# Mutating a minibinder against Streptomyces haloacid dehalogenase

The target is haloacid dehalogenase from Streptomyces.

Target sequence: MTATIHALLIDVTGAITDLSLSTEPSSQLAQVREALGGDAEVIRNVHSSYGATTTAPVRDERSGHLPNLPAAYVLGTLLNEDLAELVQGPVLFIGTKNNGEFTDLPKHLADRIRVLTPAAFLV

Starting binder sequence: SKKRKKKLKKILKEIEKEFRKIERKMPRKVNEEFEKVEKEAEEKGMSDEERLKEYKKVRQKFKKDWEKMKEILSLYNEVKKEYEKA

Computed backbone of the complex, before any changes:
């Protein structure tokens, strides 16, 4: 069971989904695009080993995306920044390597993200 | 209707404003507590289960603010549902 990468998706309602992504690059890209509803855009690298990505540009109302308040709070807390205006649409938390490749999100970091997310959306 | 949808969007923005009042106050203090847990966890080689217990203790320290955020988000999500129907 070493052929997958674990990631967390927080949708705009705050619901959290665990994702198991392929290590094969074309399949992984397709899975990420499906989860985000479009191309990934890296918002921030939170730590040298993981980051967050989303599809929506900040304030692009044409996409129909609404602010993701739970995800913005989580990112803002991790970064000590106010990101509410910058985070729209679903957000994927995933590990990153120095070369930009995605890698596993460690379980303890996933747990930290879950605990940070306001409780109404933990399941 | 177009009029109802505009009114609901205005309400959504007011709720966003209330959420951001809390968001501005909490993140630094919460982050500091989590960083203490991370330092201890690395020092002691804590398991994932041990880390989770400590993370939950951090959340408990800020229980009132977490409950307020939950209330605001619950209301926000209810208004979003109405916005999508309009």
């Amino acid at each position: 069971m070493t052929a997958t990468i674990h990631a967390l998706l927080i949708d705009v309602t705050g619901a959290i989904t665990d994702l198991s992504l392929s290590t094969e690059p074309s399949s992984q890209l397709a899975q990420v695009r499906e989860a985000l509803g479009g191309d990934a855009e890296v918002i921030r690298n939170v730590h040298s080993s993981y980051g967050a990505t989303t599809t929506a540009p900040v304030r692009d109302e044409r996409s129909g995306h609404l602010p993701n308040l739970p995800a913005a709070y989580v990112l803002g807390t991790l970064l000590n920044e106010d990101l509410a205006e910058l985070v729209q649409g679903p957000v994927l938390f995933i590990g990153t390597k120095n070369n930009g490749e995605f890698t596993d999100l460690p379980k303890h970091l996933a747990d930290r993200i879950r605990v940070l997310t306001p409780a109404a959306f933990l399941v | 209707s177009k009029k109802r949808k505009k009114k609901l969007k205005k309400i959504l923005k007011e709720i966003e404003k209330e959420f951001r009042k809390i968001e501005r106050k909490m993140p630094r203090k919460v982050n500091e507590e989590f960083e203490k847990v991370e330092k201890e966890a690395e020092e002691k080689g804590m398991s994932d289960e041990e880390r989770l217990k400590e993370y939950k203790k951090v959340r408990q320290k800020f229980k009132k603010d977490w409950e307020k955020m939950k209330e605001i988000l619950s209301l926000y999500n209810e208004v979003k549902k109405e916005y999508e129907k309009a």

All structures and binding effects described here come from computational prediction, not from laboratory measurement.

## Y55R+N77L

What happens when Tyr55 becomes arginine and Asn77 becomes leucine, both in the binder's second helix?

Computed binding falls sharply, so the starting design remains the baseline, the design that each mutant is built on and compared with. Tyr55 originally lies against target Asp111, Arg112 and Val115, while Asn77 hydrogen-bonds to the backbone of target Thr13. The mutant cannot be placed reliably on the target, and either loss could be responsible.

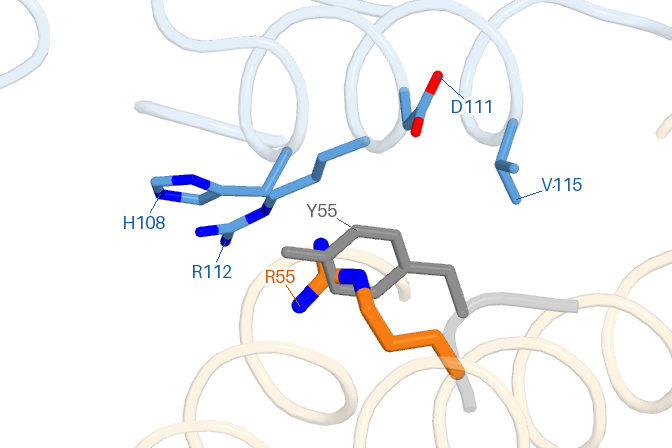
Y55R is overlaid on the baseline pose near target His108, Asp111, Arg112 and Val115, with the old side chain gray, the new one orange and target residues blue. The close-ups each come from a single predicted structure, whose polar contacts are dashed; only those that persist from model to model count as bonds in the text.

## Y76F

Does it matter if Tyr76, in the binder's second helix, loses its hydroxyl?

Computed binding is essentially unchanged, and the baseline stays. Phenylalanine keeps the tyrosine's contact with target Leu69 and also reaches Pro67, which suggests that the ring alone serves this nonpolar patch.

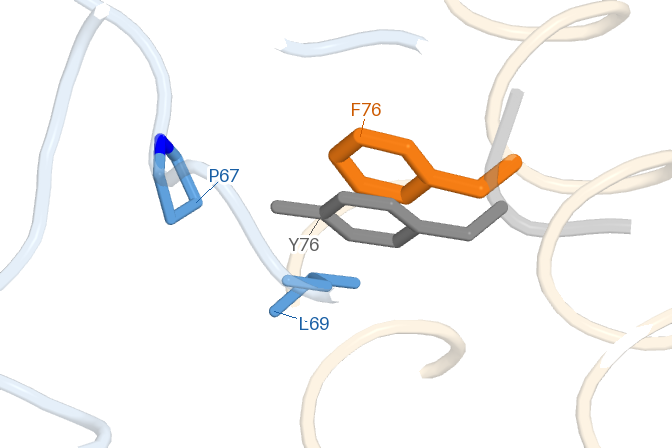
Y76F is shown with target Pro67 and Leu69.

## E35D

What does shortening Glu35 in the binder's first helix do?

The mutant performs about as well as the baseline in silico and is not kept. Glutamate forms a salt bridge with target Arg112, which the shorter aspartate hardly reaches. In this design, the bridge appears dispensable.

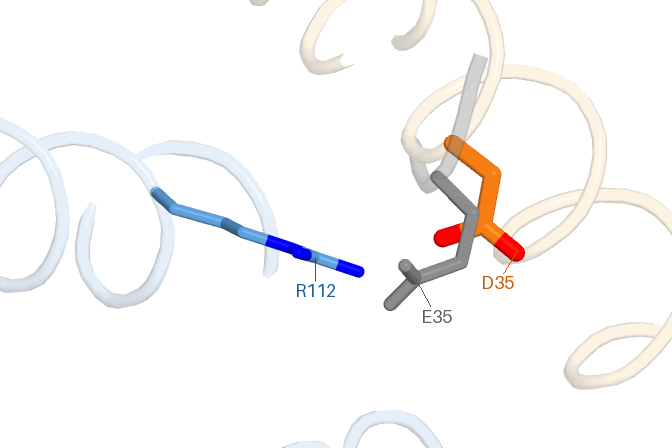
E35D is shown beside target Arg112.

## E16P+R59H

How does the binder fare with proline in its first helix and histidine in its second?

It underperforms in silico and is set aside. Pro16 keeps the glutamate's contact with target Leu69 but trades Pro67 for Leu86, while His59 still meets target Val115. Elsewhere, binder Arg20, Lys80 and Tyr83 lose interactions with target Ala84, Val12 and Leu66, respectively. Proline may distort the helix, though its effect cannot be separated from the histidine's.

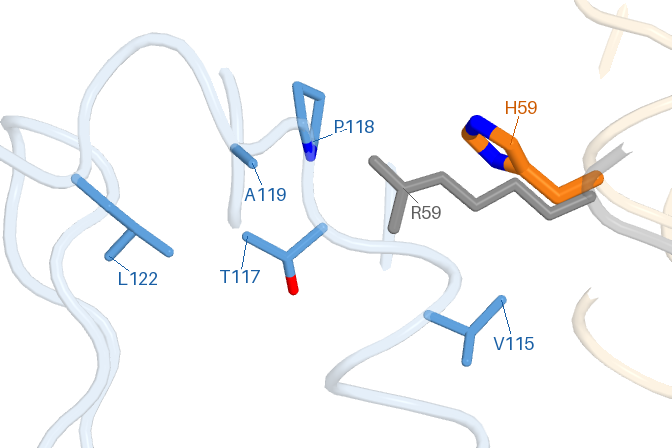
R59H appears with target Val115, Thr117, Pro118, Ala119 and Leu122.

## E38K+Y55K

What if lysine replaces both Glu38 in the binder's first helix and Tyr55 in its second?

A far weaker binder is expected, and the baseline holds. Glu38 only grazes target His108 and Arg112, whereas Tyr55 rests on target Asp111, Arg112 and Val115. No dependable bound structure emerges for the mutant. Lost aromatic packing and extra positive charge near Arg112 are both plausible causes.

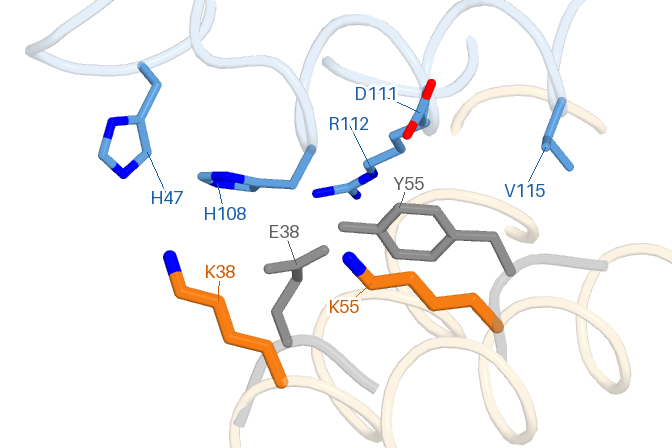
E38K+Y55K is overlaid on the baseline pose near target His47, His108, Asp111, Arg112 and Val115.

## F19V+L52H

What follows from valine at binder position 19, in the first helix, and histidine at 52, in the second?

Computed binding drops steeply, and neither mutation is kept. In the baseline, Phe19 covers target Leu69 and Tyr73, and Leu52 touches target Asp111. The mutant's placement is uncertain, but valine may be too small for that hydrophobic patch, or histidine too polar to replace leucine.

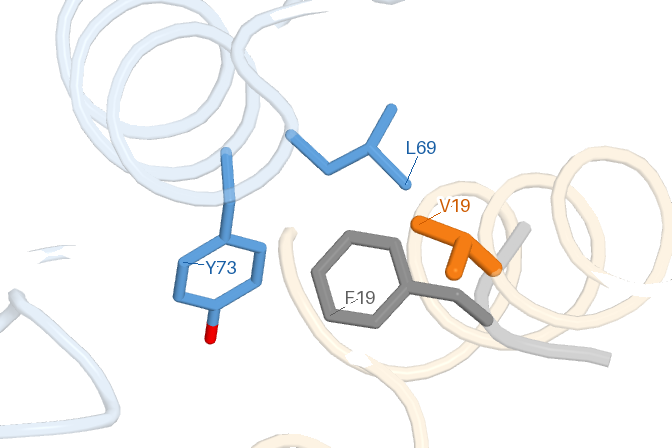
F19V is shown with target Leu69 and Tyr73.

## R28G+K70N

How does the binder respond when first-helix Arg28 becomes glycine and second-helix Lys70 becomes asparagine?

Computed binding goes up, and this mutant becomes the baseline. Lys70 only brushes target Ala119, but Asn70 sits against it and hydrogen-bonds to its backbone. Position 28 stays in marginal contact with target Asn80, and binder Asn31 loses its hydrogen bond to target Arg112. The new backbone bond may help, although neither mutation is tested alone.

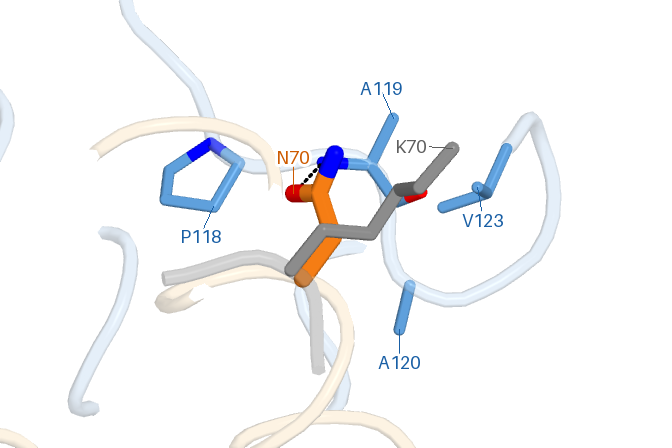
K70N appears with target Pro118, Ala119, Ala120 and Val123.

## E35I+M69F

What is the effect of isoleucine at binder position 35 together with phenylalanine at 69, in the second helix?

This mutant is expected to be a weaker binder and is dropped. Ile35 gives up the salt bridge to target Arg112 and touches Tyr50 instead. Phe69 meets target Tyr73 and Pro118, as methionine does. Binder Glu16 and Phe19 gain packing, while Arg20 leaves target Ala84 and Asn31 loses its bond to the target's Thr77 backbone. The added packing seems not to repay the losses.

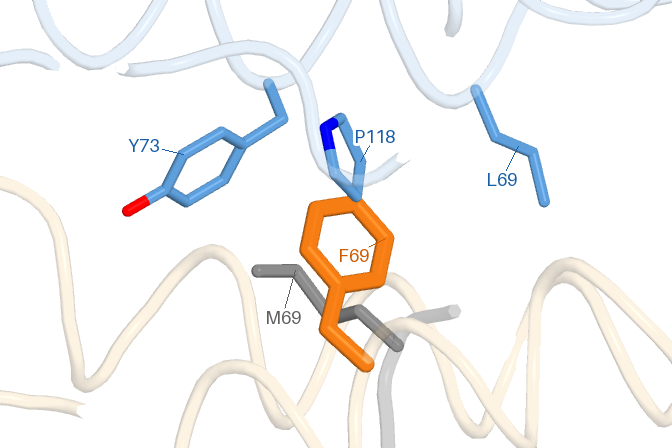
M69F is shown with target Leu69, Tyr73 and Pro118.

## F19M+E23D

How do methionine for Phe19 and aspartate for Glu23, a turn apart in the binder's first helix, compare with the baseline?

The pair underperforms by a wide margin in silico and is discarded. Met19 keeps target Leu69 but loses Tyr73, which binder position 23 touches both before and after. Losing the contact between aromatic rings is a plausible cause, though the shorter acid may contribute.

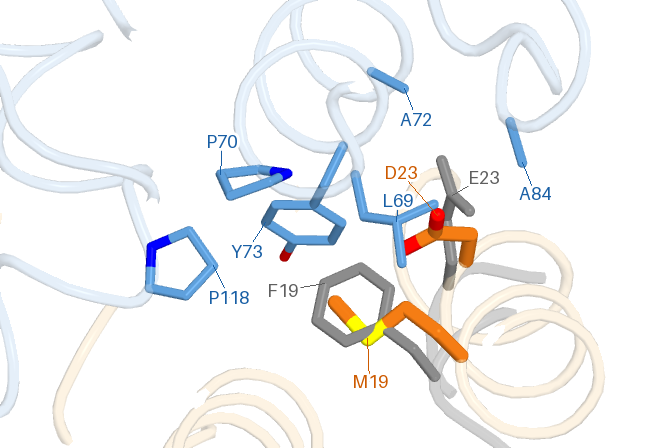
F19M+E23D appears with target Leu69, Pro70, Ala72, Tyr73, Ala84 and Pro118.

## L52K

What does a positive charge at position 52 of the binder's second helix do?

Computed binding goes down, so leucine stays. Both side chains lie against target Asp111, but lysine forms no salt bridge despite the opposite charges. Binder Asn70 also picks up target Leu122, so the contacts do not explain the decline.

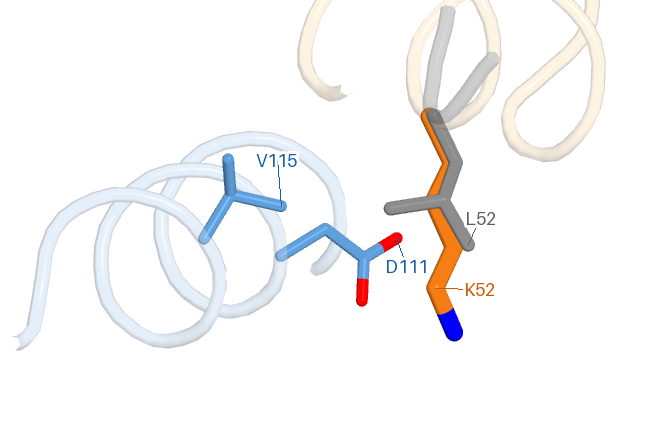
L52K is shown with target Asp111 and Val115.

## E23D+F34W

What happens when the binder's first helix carries a shorter acid at 23 and a larger ring at 34?

The expected result is a much weaker binder, leaving the baseline in place. Trp34 retains the phenylalanine's contacts with target Arg112 and Leu116 and adds Val115. Asp23 still touches target Tyr73 but lies near the like-charged Asp82. Repulsion or crowding could be at work. Both mutants containing E23D fare poorly, but neither isolates it.

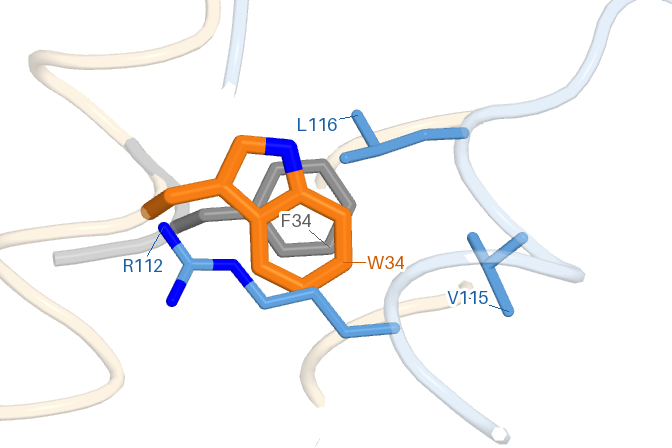
F34W appears with target Arg112, Val115 and Leu116.

## P27Y

What comes of exchanging Pro27, in the binder's first helix, for tyrosine?

The mutant outperforms the baseline in silico and takes its place. Proline touches target Tyr73 and Thr77, and tyrosine keeps both while extending to the target's loop at Asn80, Glu81 and Asp82. A large ring with a polar tip probably suits this border between a helix and a polar loop. Removing proline may also steady the binder's helix.

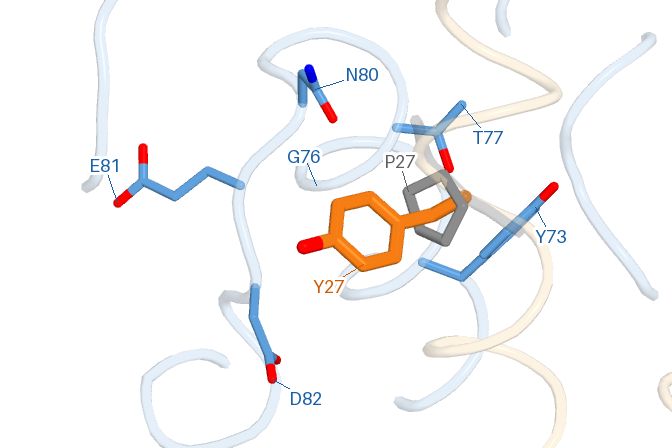
P27Y is shown with target Tyr73, Gly76, Thr77, Asn80, Glu81 and Asp82.

## R20S+Y55H

How does the binder do with serine for first-helix Arg20 and histidine for second-helix Tyr55?

Computed binding goes down a long way, and the baseline is retained. Arg20 hydrogen-bonds to the backbone of target Ala84, whereas Ser20 merely skims target Pro67. Of the tyrosine's packing on target Asp111, Arg112 and Val115, histidine keeps only a faint touch on Val115. The binder also sits differently, suggesting that one or both original residues help fix its orientation.

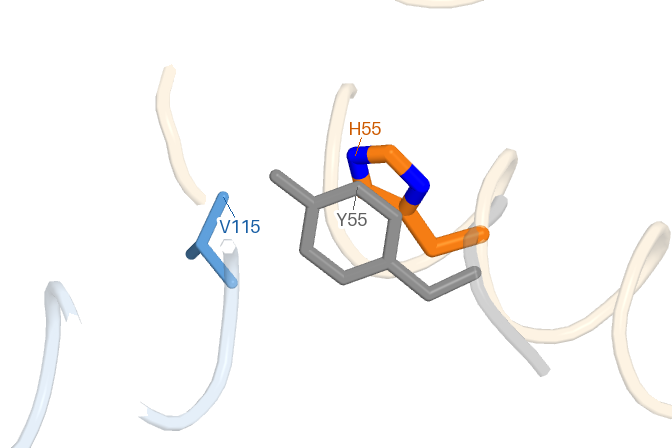
Y55H is shown near target Val115, with the old binder overlaid on the new pose.

## N70K+L73M

What if binder position 70 returns to lysine while nearby Leu73 becomes methionine?

Computed binding holds about level, and the baseline is unchanged. Lys70 loses the backbone bond to target Ala119 but keeps packing on Pro118 and Ala119 and adds Ala120. Met73 reaches target Leu69 as well as the Pro70 that leucine touches. Extra packing may offset the lost bond, or that bond may matter little.

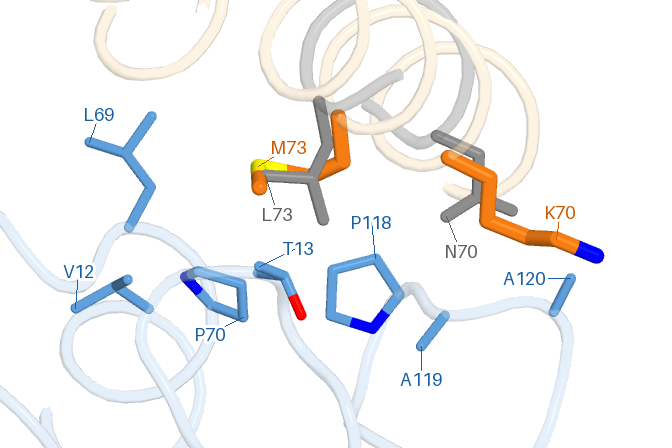
N70K+L73M appears with target Val12, Thr13, Leu69, Pro70, Pro118, Ala119 and Ala120.

## E38D+M69L

What do aspartate for Glu38 and leucine for Met69, one in each binder helix, do together?

They underperform in silico and are not carried forward. Asp38 turns a glancing contact with target Arg112 into a salt bridge, and Leu69 keeps target Tyr73 and Pro118. Binder Asn31, however, switches to target Arg112, abandoning Asn80 and the backbone of Thr77 and Leu78. That loss may outweigh the bridge and the extra packing by binder Tyr27 and Phe34.

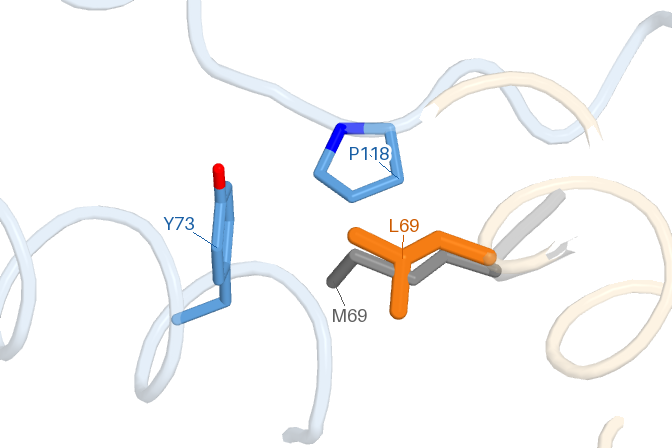
M69L is shown with target Tyr73 and Pro118.

## E35D with Tyr27, Gly28 and Asn70

How does shortening binder Glu35 play out on the present baseline?

This time computed binding goes down, and glutamate is kept. The salt bridge to target Arg112 disappears again. Now binder Tyr27 and Asn31 also lose target Asn80, and Asn31 loses its bond to the target's Leu78 backbone, although Tyr27 gains target Gly76. A mutation that is neutral in one design can apparently cost more in another, where it disturbs neighboring contacts.

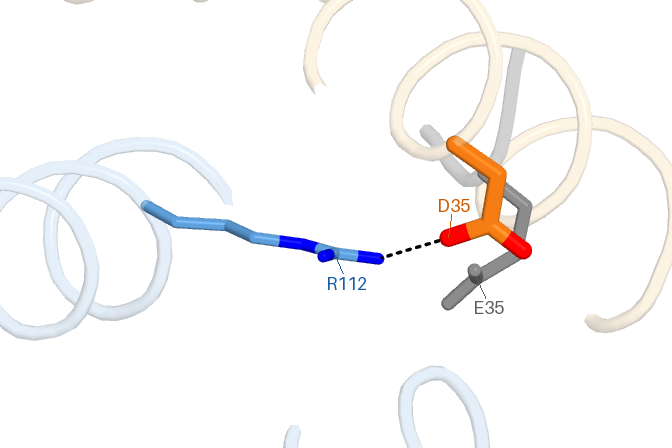
E35D appears next to target Arg112.

## E42D+L73Q

What results from aspartate at 42 in the binder's first helix and glutamine at 73 in its second?

A weaker binder is expected, so the baseline stands. Asp42 loses the glutamate's hydrogen bond and packing with target Tyr50. Gln73 keeps target Pro70 and adds a bond to the Val12 backbone. Binder Glu38 and Arg59 gain polar interactions, while Asn70 loses its bond to target Ala119. The shorter reach at 42, or the cost of taking an amide out of water at 73, may outweigh the gains.

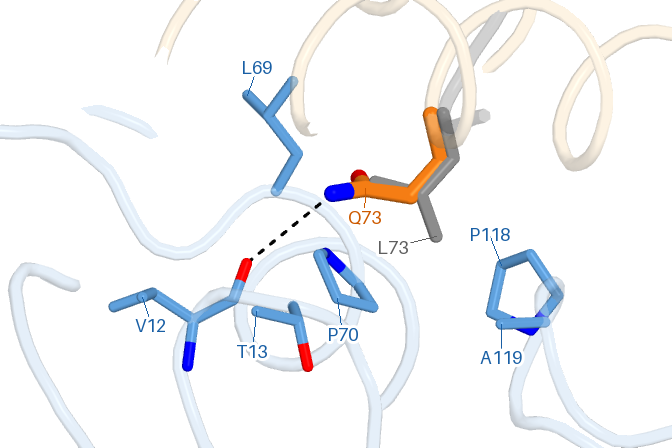
L73Q is shown with target Val12, Thr13, Leu69, Pro70, Pro118 and Ala119.

## E38Y+M69E

What if the binder takes tyrosine at first-helix position 38 and glutamate at second-helix position 69?

The mutant underperforms heavily in silico and is set aside. Its bound arrangement is too uncertain to interpret. In the baseline, Glu38 scarcely meets target His108 and Arg112, while Met69 rests on target Tyr73 and Pro118. A charge probably suits those rings poorly, though the bulk of Tyr38 could also interfere.

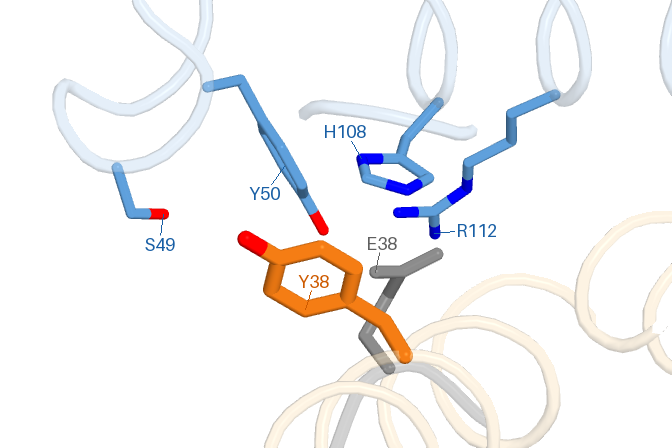
E38Y appears with target Ser49, Tyr50, His108 and Arg112.

## N31D+R51H

How does the binder fare when first-helix Asn31 becomes aspartate and second-helix Arg51 becomes histidine?

Computed binding falls greatly, and neither mutation is adopted. Asp31 forms a salt bridge with target Arg112 but gives up Asn80 and the backbone bonds to Thr77 and Leu78. Unlike asparagine, charged aspartate has no side-chain hydrogen to donate to a backbone carbonyl, which may explain the switch. Binder Tyr27 also loses target Asn80 and Glu81. His51 still touches target His108 but may share responsibility.

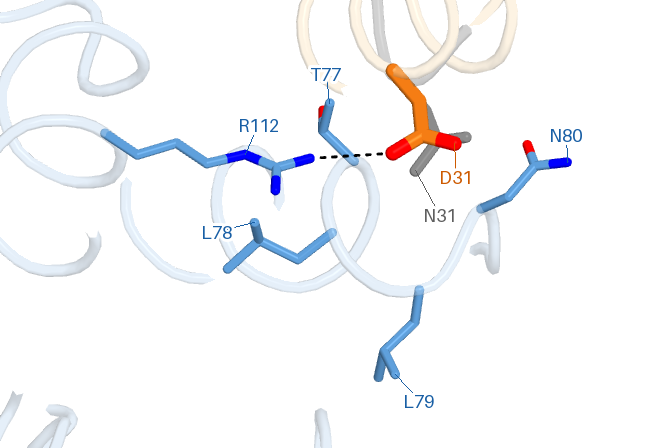
N31D is shown with target Thr77, Leu78, Leu79, Asn80 and Arg112.

## P27Y+R28G+K70N

The best design overall carries P27Y+R28G+K70N and is expected to be a stronger binder than the starting design, with a confidently predicted interface.

Final binder sequence: SKKRKKKLKKILKEIEKEFRKIERKMYGKVNEEFEKVEKEAEEKGMSDEERLKEYKKVRQKFKKDWEKMNEILSLYNEVKKEYEKA

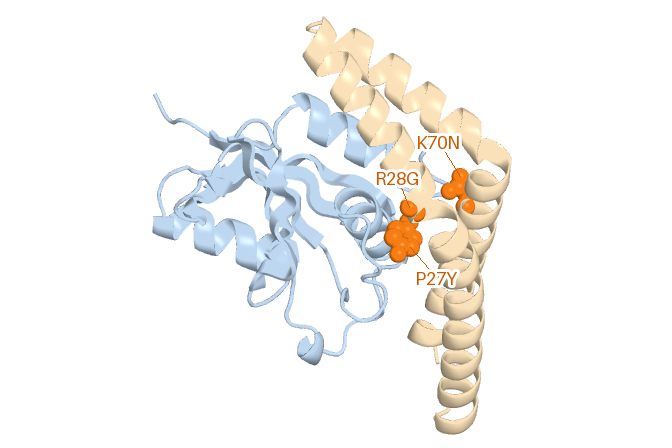
The final complex shows the target in pale blue and the binder in pale orange, with side chains that differ from the start as orange spheres.

## What this target wants from a binder

The predictions favor aromatic and hydrophobic side chains along the target's helices. Binder Phe19, Trp66 and Met69 gather around target Tyr73, while binder Phe34 and Tyr55 cover the stretch from target Asp111 to Leu116. Tyrosine at binder position 27 is the only gain traced to a single mutation. Leucine is preferred to lysine at 52, and either tyrosine or phenylalanine serves at 76.

Around this core, the favored design uses Arg20, Asn31, Asn70 and Asn77 to hydrogen-bond to the backbone of target loops, although lysine at 70 is tolerated alongside Met73. Binder Glu35 and Glu42 have the length to reach target Arg112 and Tyr50, respectively.

The predictions argue against shortening Glu35 in the final design. On the less direct evidence of paired mutations, they also discourage replacing binder Phe19, Asn31, Tyr55 or Met69, shortening Glu23 or Glu42, and placing proline at 16. A new salt bridge is no guarantee of better computed binding, especially when existing backbone hydrogen bonds are lost along the way.